# Reading an antibody interface with a pentapeptide repeat protein

A loop leucine, touched by both antibody chains at once, sits at the heart of this binding site. It belongs to the target, a pentapeptide repeat-containing protein from an unclassified Symploca, and the binder is an antibody Fv. All structures and binding effects here are model predictions, so experiments might show something different.

Target sequence: MKLAILQSARLCDAQLQGADIRQADLSGASLLDTNLEGAFIHLADFRKAHHLKQEQIISAHGLARLPDYLNTQ

Starting design: VH: EVQLVESGGALVQPGRSLRLSCAASGFTFSYFPMHWVRQAPGKGLEWVSGIFASGRITGYADSVKGRFTISRDNAKNSLYLQVNSLRAEDTALYYCVKFLIPFIIDDEVQHEPEYWGQGTLVTVSS VL: DIVMTQFPLSLPVTPGEPASISCRSSQSLEIGDEYDLLDWYLQKPGQSPQLLIYLVSYRESGVPDRFSGSGSGTDFTLKISRVEAEDVGVYYCMQSLETYTFGQGTRLEIK

This is the structural model for those sequences.
């Protein structure tokens, strides 16, 4: 997927299983119930994404940048 | 305490089949991808297969494609590997593995832990 | 397919001396310009493999600081500053960029 397509995207309930979103910019995107299972997410930037849950990232493949609201420390 | 306990390994003749199982406890099994890694006697580690959390997306090493099928039952916290058309080169200790999952928050690397079972031995001999 | 190659395959070491193990990948393991997806494992005699180092240089909990990792791209190194008797075993590198591939292993022995 192209990086610009995902900024501010409404991805609620979107089916992105197995998608290649490496290095994508997800700033402003809404990810409520988005299916990221098996997606390639290496360096995808979720820091300013909305409604992301950690299990969505766990279900994917790759090292991603996550928003502060997922910090448990 | 996290545990991964494999079972189902046996001594079998070439061409036969086995079903390997891994019972998981101590973590939310349904959240995590799971894997099988094998080690032939005196040899190195080889990733065999992986399965994502829902069980719908799977991967296989070329050496086992078409012969092995990975599956999971999240209600039973169990991982499976159906190993068909067994060959002598499939002789190995088969490990159930939850690989480490790293992520970056506040410019700091954090991770979910990695766990390995003790393995179950499959011996293929005529 | 990403091939992982280790050198040396056998490494006899005098206790208290340093050890160095090399791992080379057939493709760059770098993502962006910041991280490489390479991990190091130790398998002690009769045990399951244990993760030592992830993302080239991050030590897992409980791993002594005499273990360190370095490298980038296709060339990686695990160093042990002073080998102890408990460090005996087989060391593997592993890539996780696309599926998973282990190196052949390096057997570390006390001579």
């Amino acid at each position: 997927m192209k990086l610009a397509i995902l900024q501010s995207a409404r991805l609620c309930d979107a089916q992105l299983q197995g998608a290649d979103i490496r290095q994508a910019d997800l700033s402003g995107a809404s990810l409520l119930d988005t299916n990221l299972e098996g997606a390639f997410i290496h360096l995808a930037d979720f820091r300013k994404a909305h409604h992301l849950k950690q299990e969505q990232i766990i279900s994917a493949h790759g090292l991603a940048r996550l928003p502060d609201y997922l910090n448990t420390q | 305490e996290v545990q991964l306990v494999e079972s189902g390994g046996a001594l079998v003749q070439p061409g036969r089949s086995l079903r390997l199982s891994c019972a998981a406890s101590g973590f939310t099994f349904s959240y995590f991808p799971m894997h099988w890694v094998r080690q032939a006697p005196g040899k190195g580690l080889e990733w065999v297969s992986g399965i994502f959390a829902s069980g719908r997306i799977t991967g296989y090493a070329d050496s086992v494609k078409g012969r092995f099928t990975i599956s999971r039952d999240n209600a039973k916290n169990s991982l499976y590997l159906q190993v068909n058309s067994l060959r002598a080169e499939d002789t190995a200790l088969y490990y159930c593995v939850k690989f480490l999952i790293p992520f970056i928050i506040d410019d700091e690397v954090q991770h979910e832990p990695e766990y390995w079972g003790q393995g179950t031995l499959v011996t293929v001999s005529s | 397919d990403i091939v992982m190659t280790q050198f040396p395959l056998s490494l006899p070491v005098t206790p208290g001396e340093p050890a160095s193990i090399s791992c080379r990948s057939s493709q760059s393991l770098e993502i962006g310009d910041e991280y490489d997806l390479l991990d190091w494992y130790l398998q002690k005699p009769g045990q399951s493999p244990q993760l030592l180092i992830y993302l080239v240089s991050y030590r897992e909990s409980g791993v002594p600081d005499r273990f360190s990792g370095s490298g980038s791209g296709t060339d990686f190194t695990l160093k042990i500053s002073r080998v102890e008797a408990e460090d005996v075993g087989v060391y593997y590198c592993m890539q996780s960029l696309e599926t998973y591939t282990f190196g052949q292993g390096t057997r570390l022995e006390i001579k």

Binder residues are marked VH or VL and numbered sequentially along each chain, without a standard antibody scheme. Each variant is made from the baseline, the best design so far, and its mutations carry forward only if it improves on that baseline.

## Around target Ile58, Leu43 and Glu37

Is the VH F32K, VL Y35F variant predicted to be a stronger binder than the baseline?

Result: No, about equivalent. VH Lys32 rests against target Ile58 as phenylalanine did, presumably through its hydrocarbon stem, though VH Glu112 loses its hydrogen bond to target Gln54. VL Phe35 still covers target Leu43 and Leu63, suggesting that these leucines have little use for the tyrosine hydroxyl.

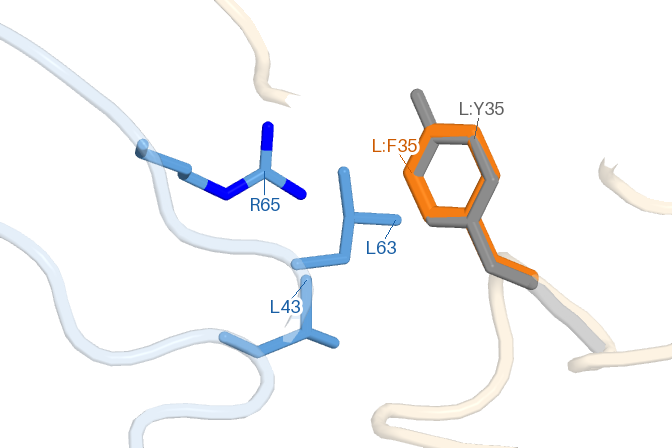
VL Y35F beside target Leu43, Leu63 and Arg65, with the old side chain gray, the new one orange and the target residues blue. Only one of the repeated predictions is pictured each time, with dashes for its possible hydrogen bonds; a bond that most other predictions lack is treated as absent in the text.

Does predicted binding get worse or better with VH S54R and VH F103I?

Result: Much worse, most likely. VH Arg54 keeps a backbone hydrogen bond to target Glu37 but lacks the one from serine's hydroxyl, and a neighboring backbone bond shifts from VH Ala53 to VH Gly55. VH Ile103 retains target Leu66 but, unlike phenylalanine, misses target Gln54. Either mutation could be responsible.

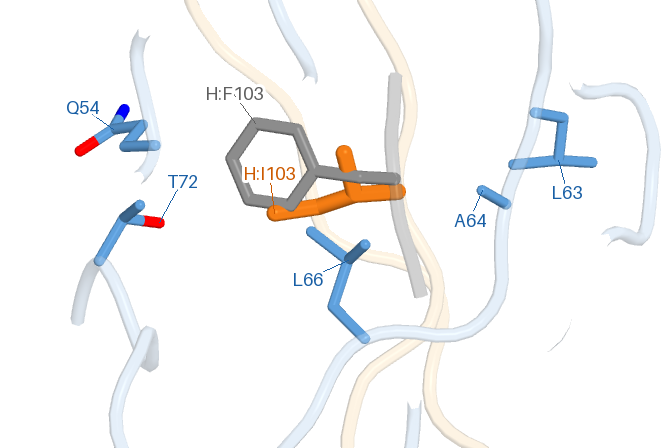
VH F103I with target Gln54, Leu63, Ala64 and Leu66.

Does pairing VH S54N with VL L37M raise, lower or preserve predicted binding?

Result: Lowers it. Although polar, VH Asn54 also fails to replace serine's side-chain bond to target Glu37. VL Met37 keeps its contact with target His42 and adds target Leu63, so the missing bond seems the likelier cause.

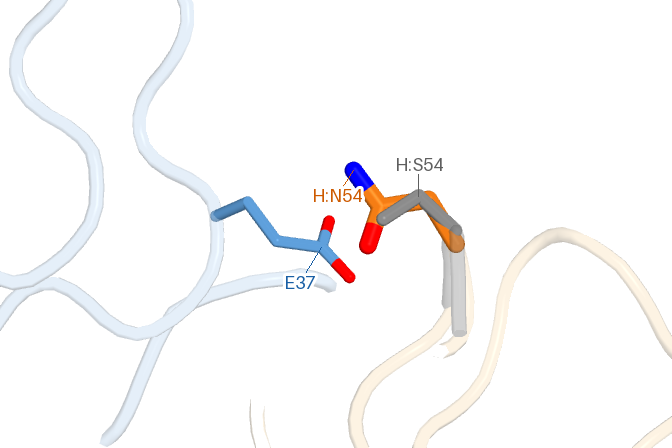
VH S54N beside target Glu37.

Is the VH P33I, VL L55I variant expected to bind more strongly than the baseline?

Result: No, about the same. VH Ile33 only grazes target Ile58, where proline sat closely, while VL Ile55 preserves the hydrophobic contact with target Leu63. VH Tyr31 leaves target Glu55 and VL Tyr100 leaves target His61, with no evident net cost.

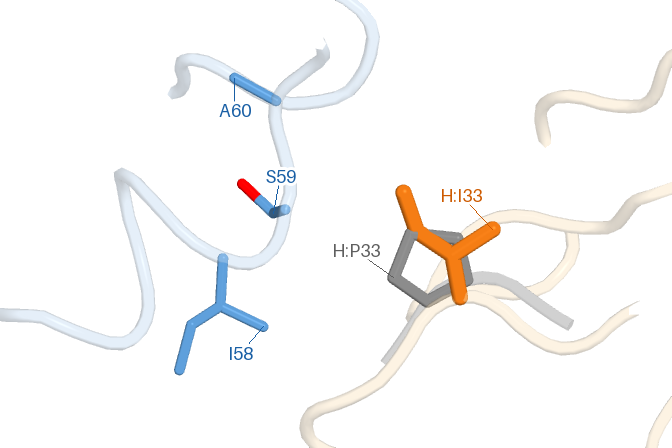
VH P33I with target Ile58, Ser59 and Ala60.

With VH S54L and VL Y35M, does modelled binding get worse or better?

Result: Worse, most likely. VH Leu54 lies against target Glu37 but has no hydroxyl to offer its carboxylate. VL Met35 holds target Leu63 and gives up target Leu43. The salt bridge to target Arg65 also passes from VL Glu34 to VL Asp33.

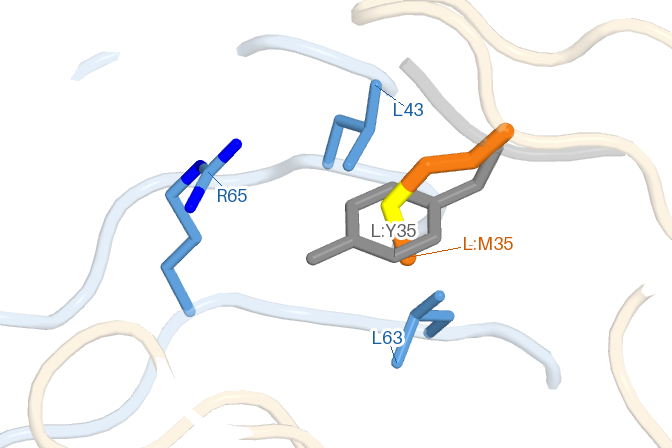
VL Y35M with target Leu43, Leu63 and Arg65.

Do VH P33V and VH F103M raise, lower or preserve computed binding?

Result: They preserve it. VH Met103 reaches both target Gln54 and Leu66, as phenylalanine did, so a long, flexible hydrophobic side chain may stand in for the ring. VH Val33 loosens the contact with target Ile58, and VL Ser96 and Tyr100 release target His61.

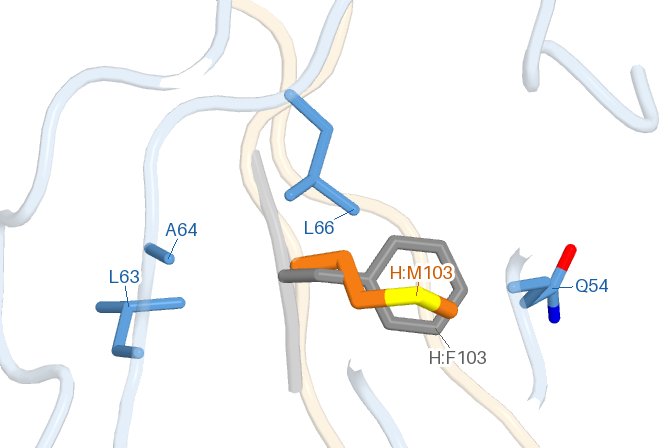
VH F103M among target Gln54, Leu63, Ala64 and Leu66.

## The target strand and the edges of the site

Is the VH I104Y, VL S96T variant a stronger predicted binder than the baseline?

Result: No, far weaker. VH Tyr104 maintains the backbone pairing with target Ala64 and Leu66 but loses isoleucine's contact with target Leu63, which VL Ile31 also leaves. VL Thr96 keeps its backbone bond to target His61. A poor fit of the bulky ring is the more plausible explanation.

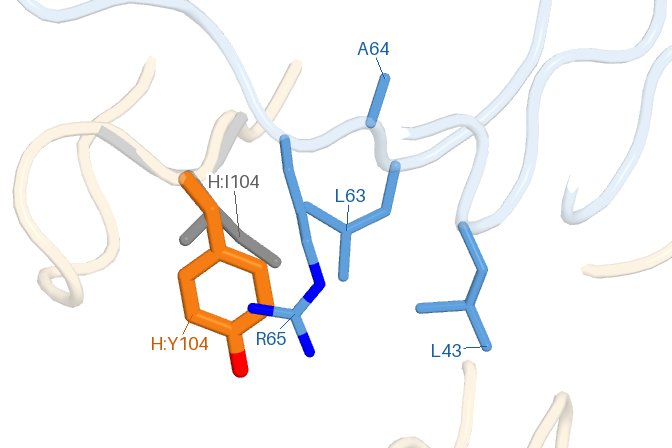
VH I104Y with target Leu43, Leu63, Ala64 and Arg65.

Is binding expected to get worse or better with VH Q110K and VL G32I?

Result: Worse, most likely. VH Lys110 trades contact with target Gln73 for a hydrogen bond to target Asn71. VL Ile32 presses against target Gln23 and Leu43, which glycine hardly reached, while VH Ile101 loses target Ile58. These mixed changes do not clearly explain the decline.

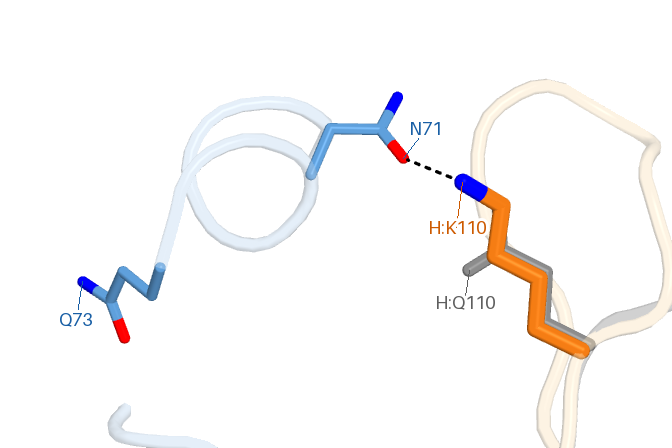
VH Q110K near target Asn71 and Gln73.

Does combining VH I57Y with VL Y35I raise, lower or preserve predicted binding?

Result: Lowers it. VH Tyr57 meets target Gln17 and Glu37 just as isoleucine did. VL Ile35 loses target Leu43, as methionine did there, hinting that a ring is best at spanning both target leucines. Contacts from VL Ser96 and Tyr100 to target His61 disappear too.

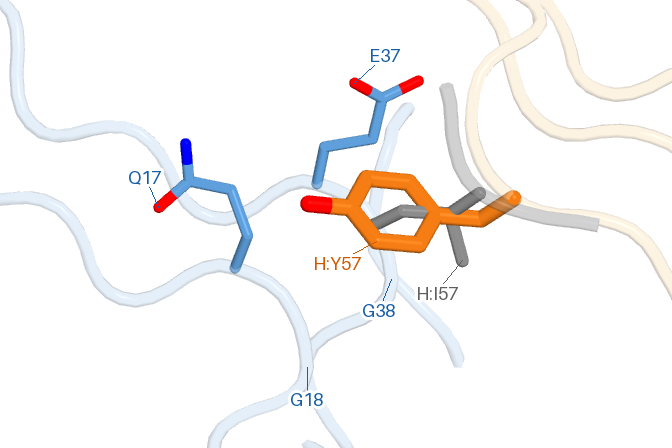
VH I57Y with target Gln17, Gly18, Glu37 and Gly38.

Is the VH I104P, VH I105F variant modelled as a stronger binder than the baseline?

Result: No, weaker. VH Pro104 still touches target Leu63 but loses target Arg65 and the backbone bonds to target Ala64 and Leu66. Proline has no amide hydrogen and restricts the backbone, which probably disrupts strand pairing. VH Phe105 keeps isoleucine's contacts with target Leu66, Leu70 and Asn71.

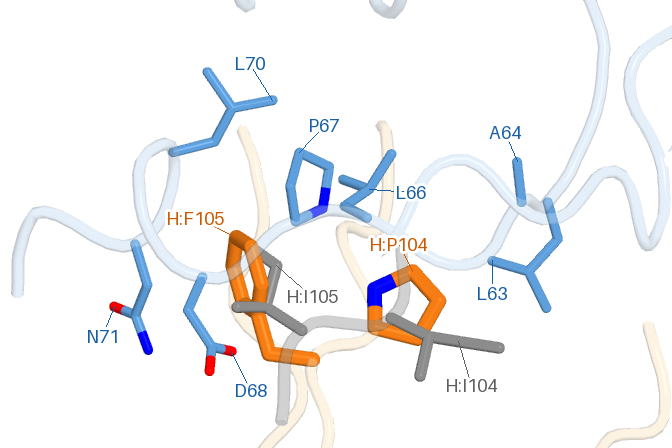
VH I104P and I105F along target Leu63, Ala64, Leu66, Leu70 and Asn71.

Does predicted binding get worse or better with VH D106G and VL L37G?

Result: Most likely neither. Removing VH Asp106 sacrifices a hydrogen bond to target Asn71 but takes a negative charge away from the vicinity of target Asp68, and the effects may cancel. VL Gly37 cannot reach target His42 as leucine did, apparently at little cost.

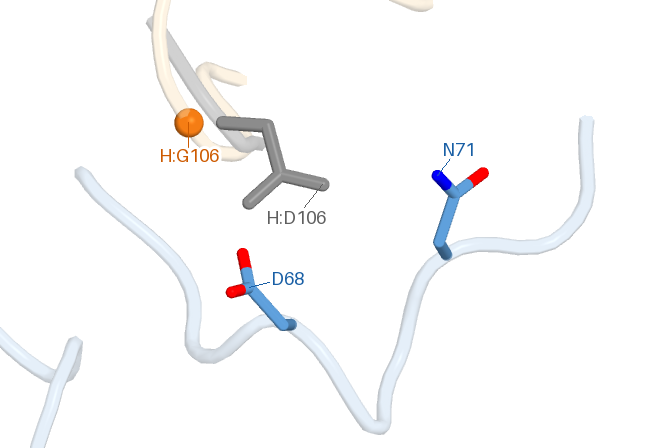
VH D106G near target Asp68 and Asn71.

## The helical patch and neighboring loops

Do VH E112F and VL T99V raise, lower or preserve modelled binding?

Result: They raise it, and this variant becomes the baseline. VH Phe112 replaces glutamate's hydrogen bond to target Gln54 with packing and stays against target Ile58, which may prefer a nonpolar neighbor. VL Val99 brushes target Phe40 and His61, where threonine made no lasting contact. VL Glu98 also gains a salt bridge to target Arg22, so either mutation could contribute.

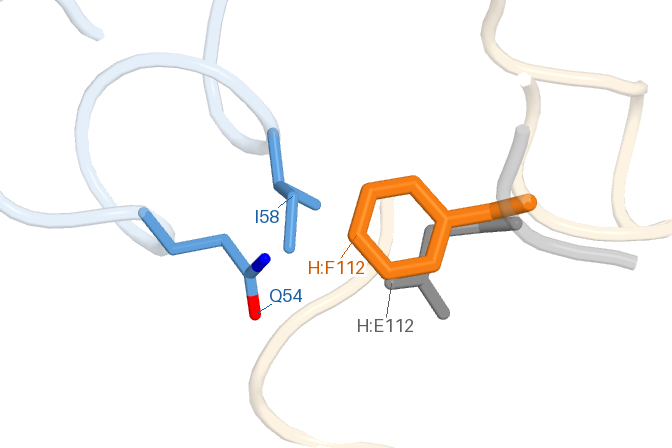
VH E112F beside target Gln54 and Ile58.

Is the VH F52Y, VL L97T variant predicted to bind more strongly than this baseline?

Result: Yes, more strongly, and both mutations carry forward. VH Tyr52 keeps the ring's contacts with target Glu37, Gly38 and Ser59, and VL Thr97 keeps the backbone bond to target His42. Neither site explains the gain directly. It may come through VL Ile31, which forms a backbone bond to target Gln23 and regains contact with target Leu63.

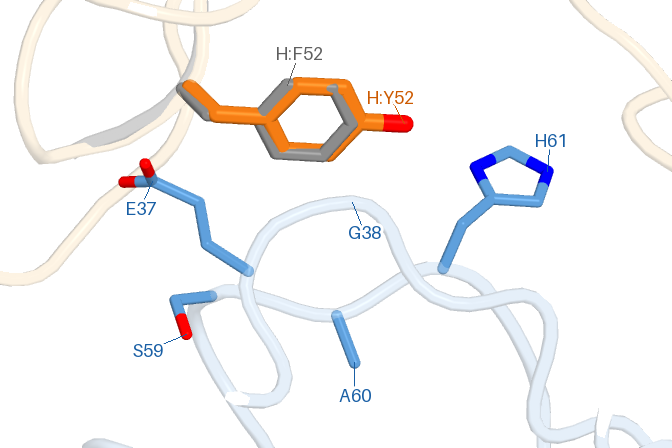
VH F52Y with target Glu37, Gly38, Ser59 and His61.

With VH F32L and VH D106Y, does computed binding get worse or better?

Result: Most likely neither. VH Leu32 takes over the contact with target Ile58. VH Tyr106 removes the like-charge pairing with target Asp68, lies against it and bonds to its backbone, while VH Asp107 gains a salt bridge to target Arg47. The contacts look favorable and leave the lack of improvement unexplained.

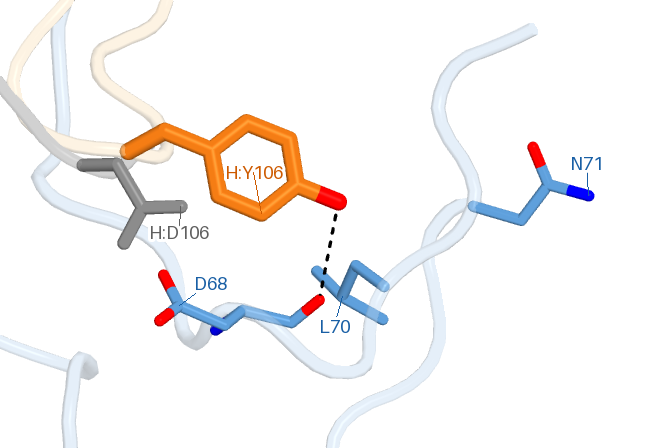
VH D106Y near target Asp68, Leu70 and Asn71.

## CDR-H1, CDR-H3 and CDR-L3

Does pairing VH F32K with VH I104F raise, lower or preserve predicted binding?

Result: Lowers it sharply. VH Lys32 still meets target Ile58 and was tolerated earlier, which casts suspicion on VH Phe104. That residue keeps isoleucine's packing and backbone bonds, but neighboring VH Ile105 loses target Leu66. The ring may strain the loop, although the contacts alone do not account for so large a drop.

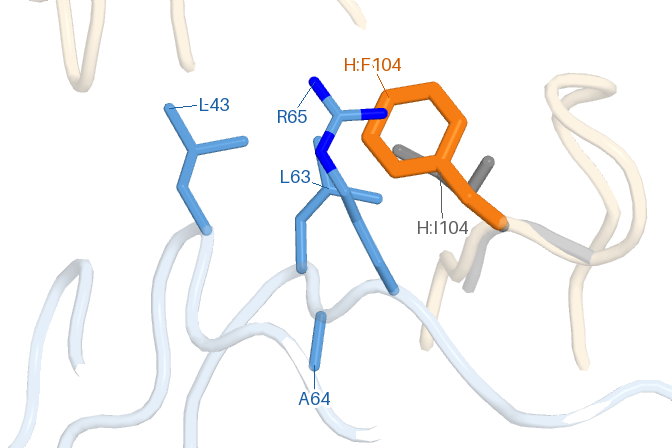
VH I104F with target Leu43, Leu63, Ala64 and Arg65.

Is the VH I104F, VL Y100H variant expected to be a stronger binder than the baseline?

Result: No, far weaker. VH Phe104 again retains its contacts while VH Ile105 loses one, this time target Leu70. VL His100 lacks tyrosine's contact with target His61, and VL Thr97 loses its bond to target His42. Every variant with an aromatic residue at VH 104 fares very poorly, suggesting limited room there.

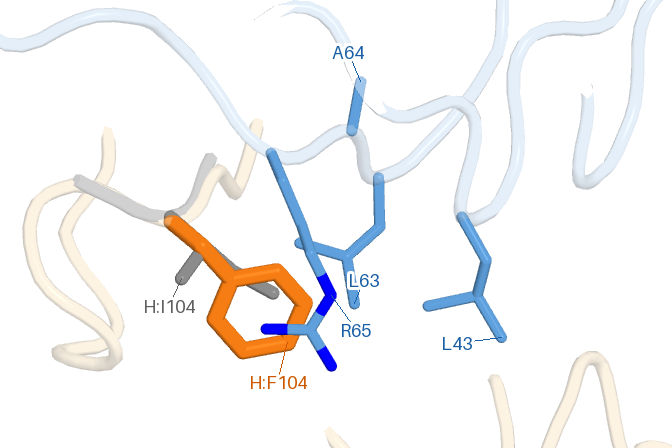
VH I104F beside target Leu43, Leu63, Ala64 and Arg65.

Does modelled binding get worse or better with VH Y31L and VH P33L?

Result: Worse, most likely. VH Leu31 stays against target Glu55, but VH Leu33 loses proline's contact with target Ile58 entirely. Isoleucine and valine kept a faint touch there and were tolerated. Leucine may fit less well, or losing the VH Tyr31 ring may matter.

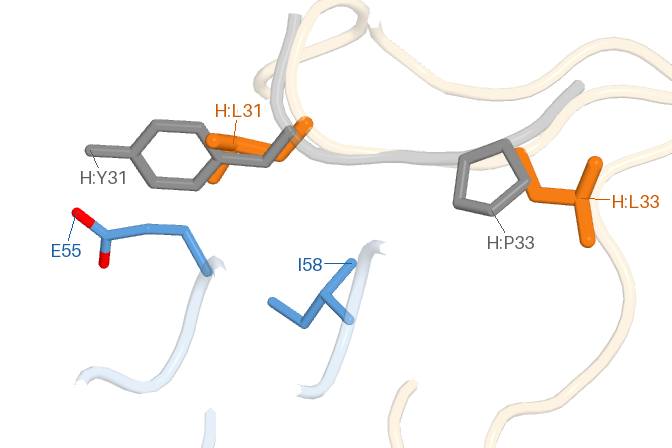
VH Y31L and P33L with target Glu55 and Ile58.

Do VL E98Y and VL V99S raise, lower or preserve predicted binding?

Result: They raise it, and both join the baseline. VL Tyr98 exchanges glutamate's salt bridge to target Arg22 for a hydrogen bond and adds packing against target Phe40. Tyrosine plausibly suits this pair by offering both a polar tip and an aromatic face. VL 99 makes no stable target contact before or after, though serine could help indirectly.

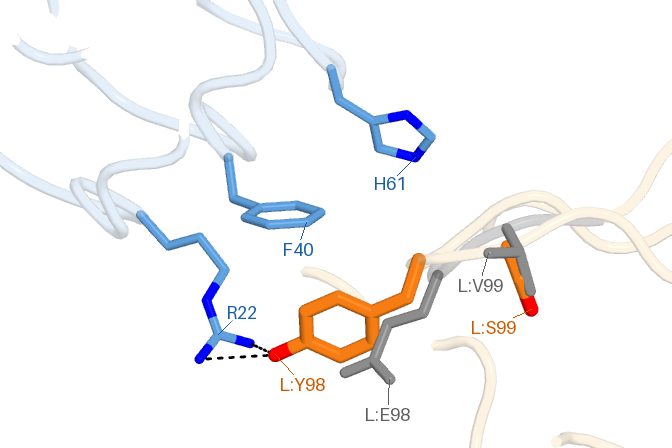
VL E98Y and V99S near target Arg22, Phe40 and His61.

## The whole interface

The best design overall carries VH F52Y and E112F with VL L97T, E98Y and T99S, the last by way of valine. It is predicted to bind far better than the start, and its interface is modelled with confidence.

Final design: VH: EVQLVESGGALVQPGRSLRLSCAASGFTFSYFPMHWVRQAPGKGLEWVSGIYASGRITGYADSVKGRFTISRDNAKNSLYLQVNSLRAEDTALYYCVKFLIPFIIDDEVQHFPEYWGQGTLVTVSS VL: DIVMTQFPLSLPVTPGEPASISCRSSQSLEIGDEYDLLDWYLQKPGQSPQLLIYLVSYRESGVPDRFSGSGSGTDFTLKISRVEAEDVGVYYCMQSTYSYTFGQGTRLEIK

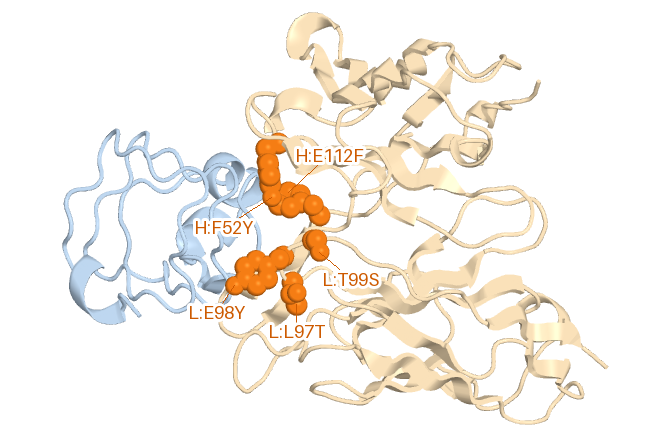
The final complex, with the target pale blue, the binder pale orange and side chains that differ from the start as orange spheres.

Because mutations come in pairs, preferences at single positions are inferences. The predictions favor a CDR-H3 backbone paired with target Ala64 and Leu66, with isoleucine at VH 104 against target Leu63 and hydrophobic neighbors on either side. They also favor serine at VH 54, bonding to target Glu37, and an aromatic ring at VL 35 across target Leu43 and Leu63.

Around this core, they favor phenylalanine at VH 112 against target Gln54 and Ile58, tyrosine at VH 52 together with threonine at VL 97, and tyrosine at VL 98 between target Arg22 and Phe40. VH 32 and VH 106 appear tolerant of change.

The predictions argue against aromatics or proline at VH 104, larger side chains that lose the hydroxyl bond at VH 54, and nonaromatic replacements at VL 35.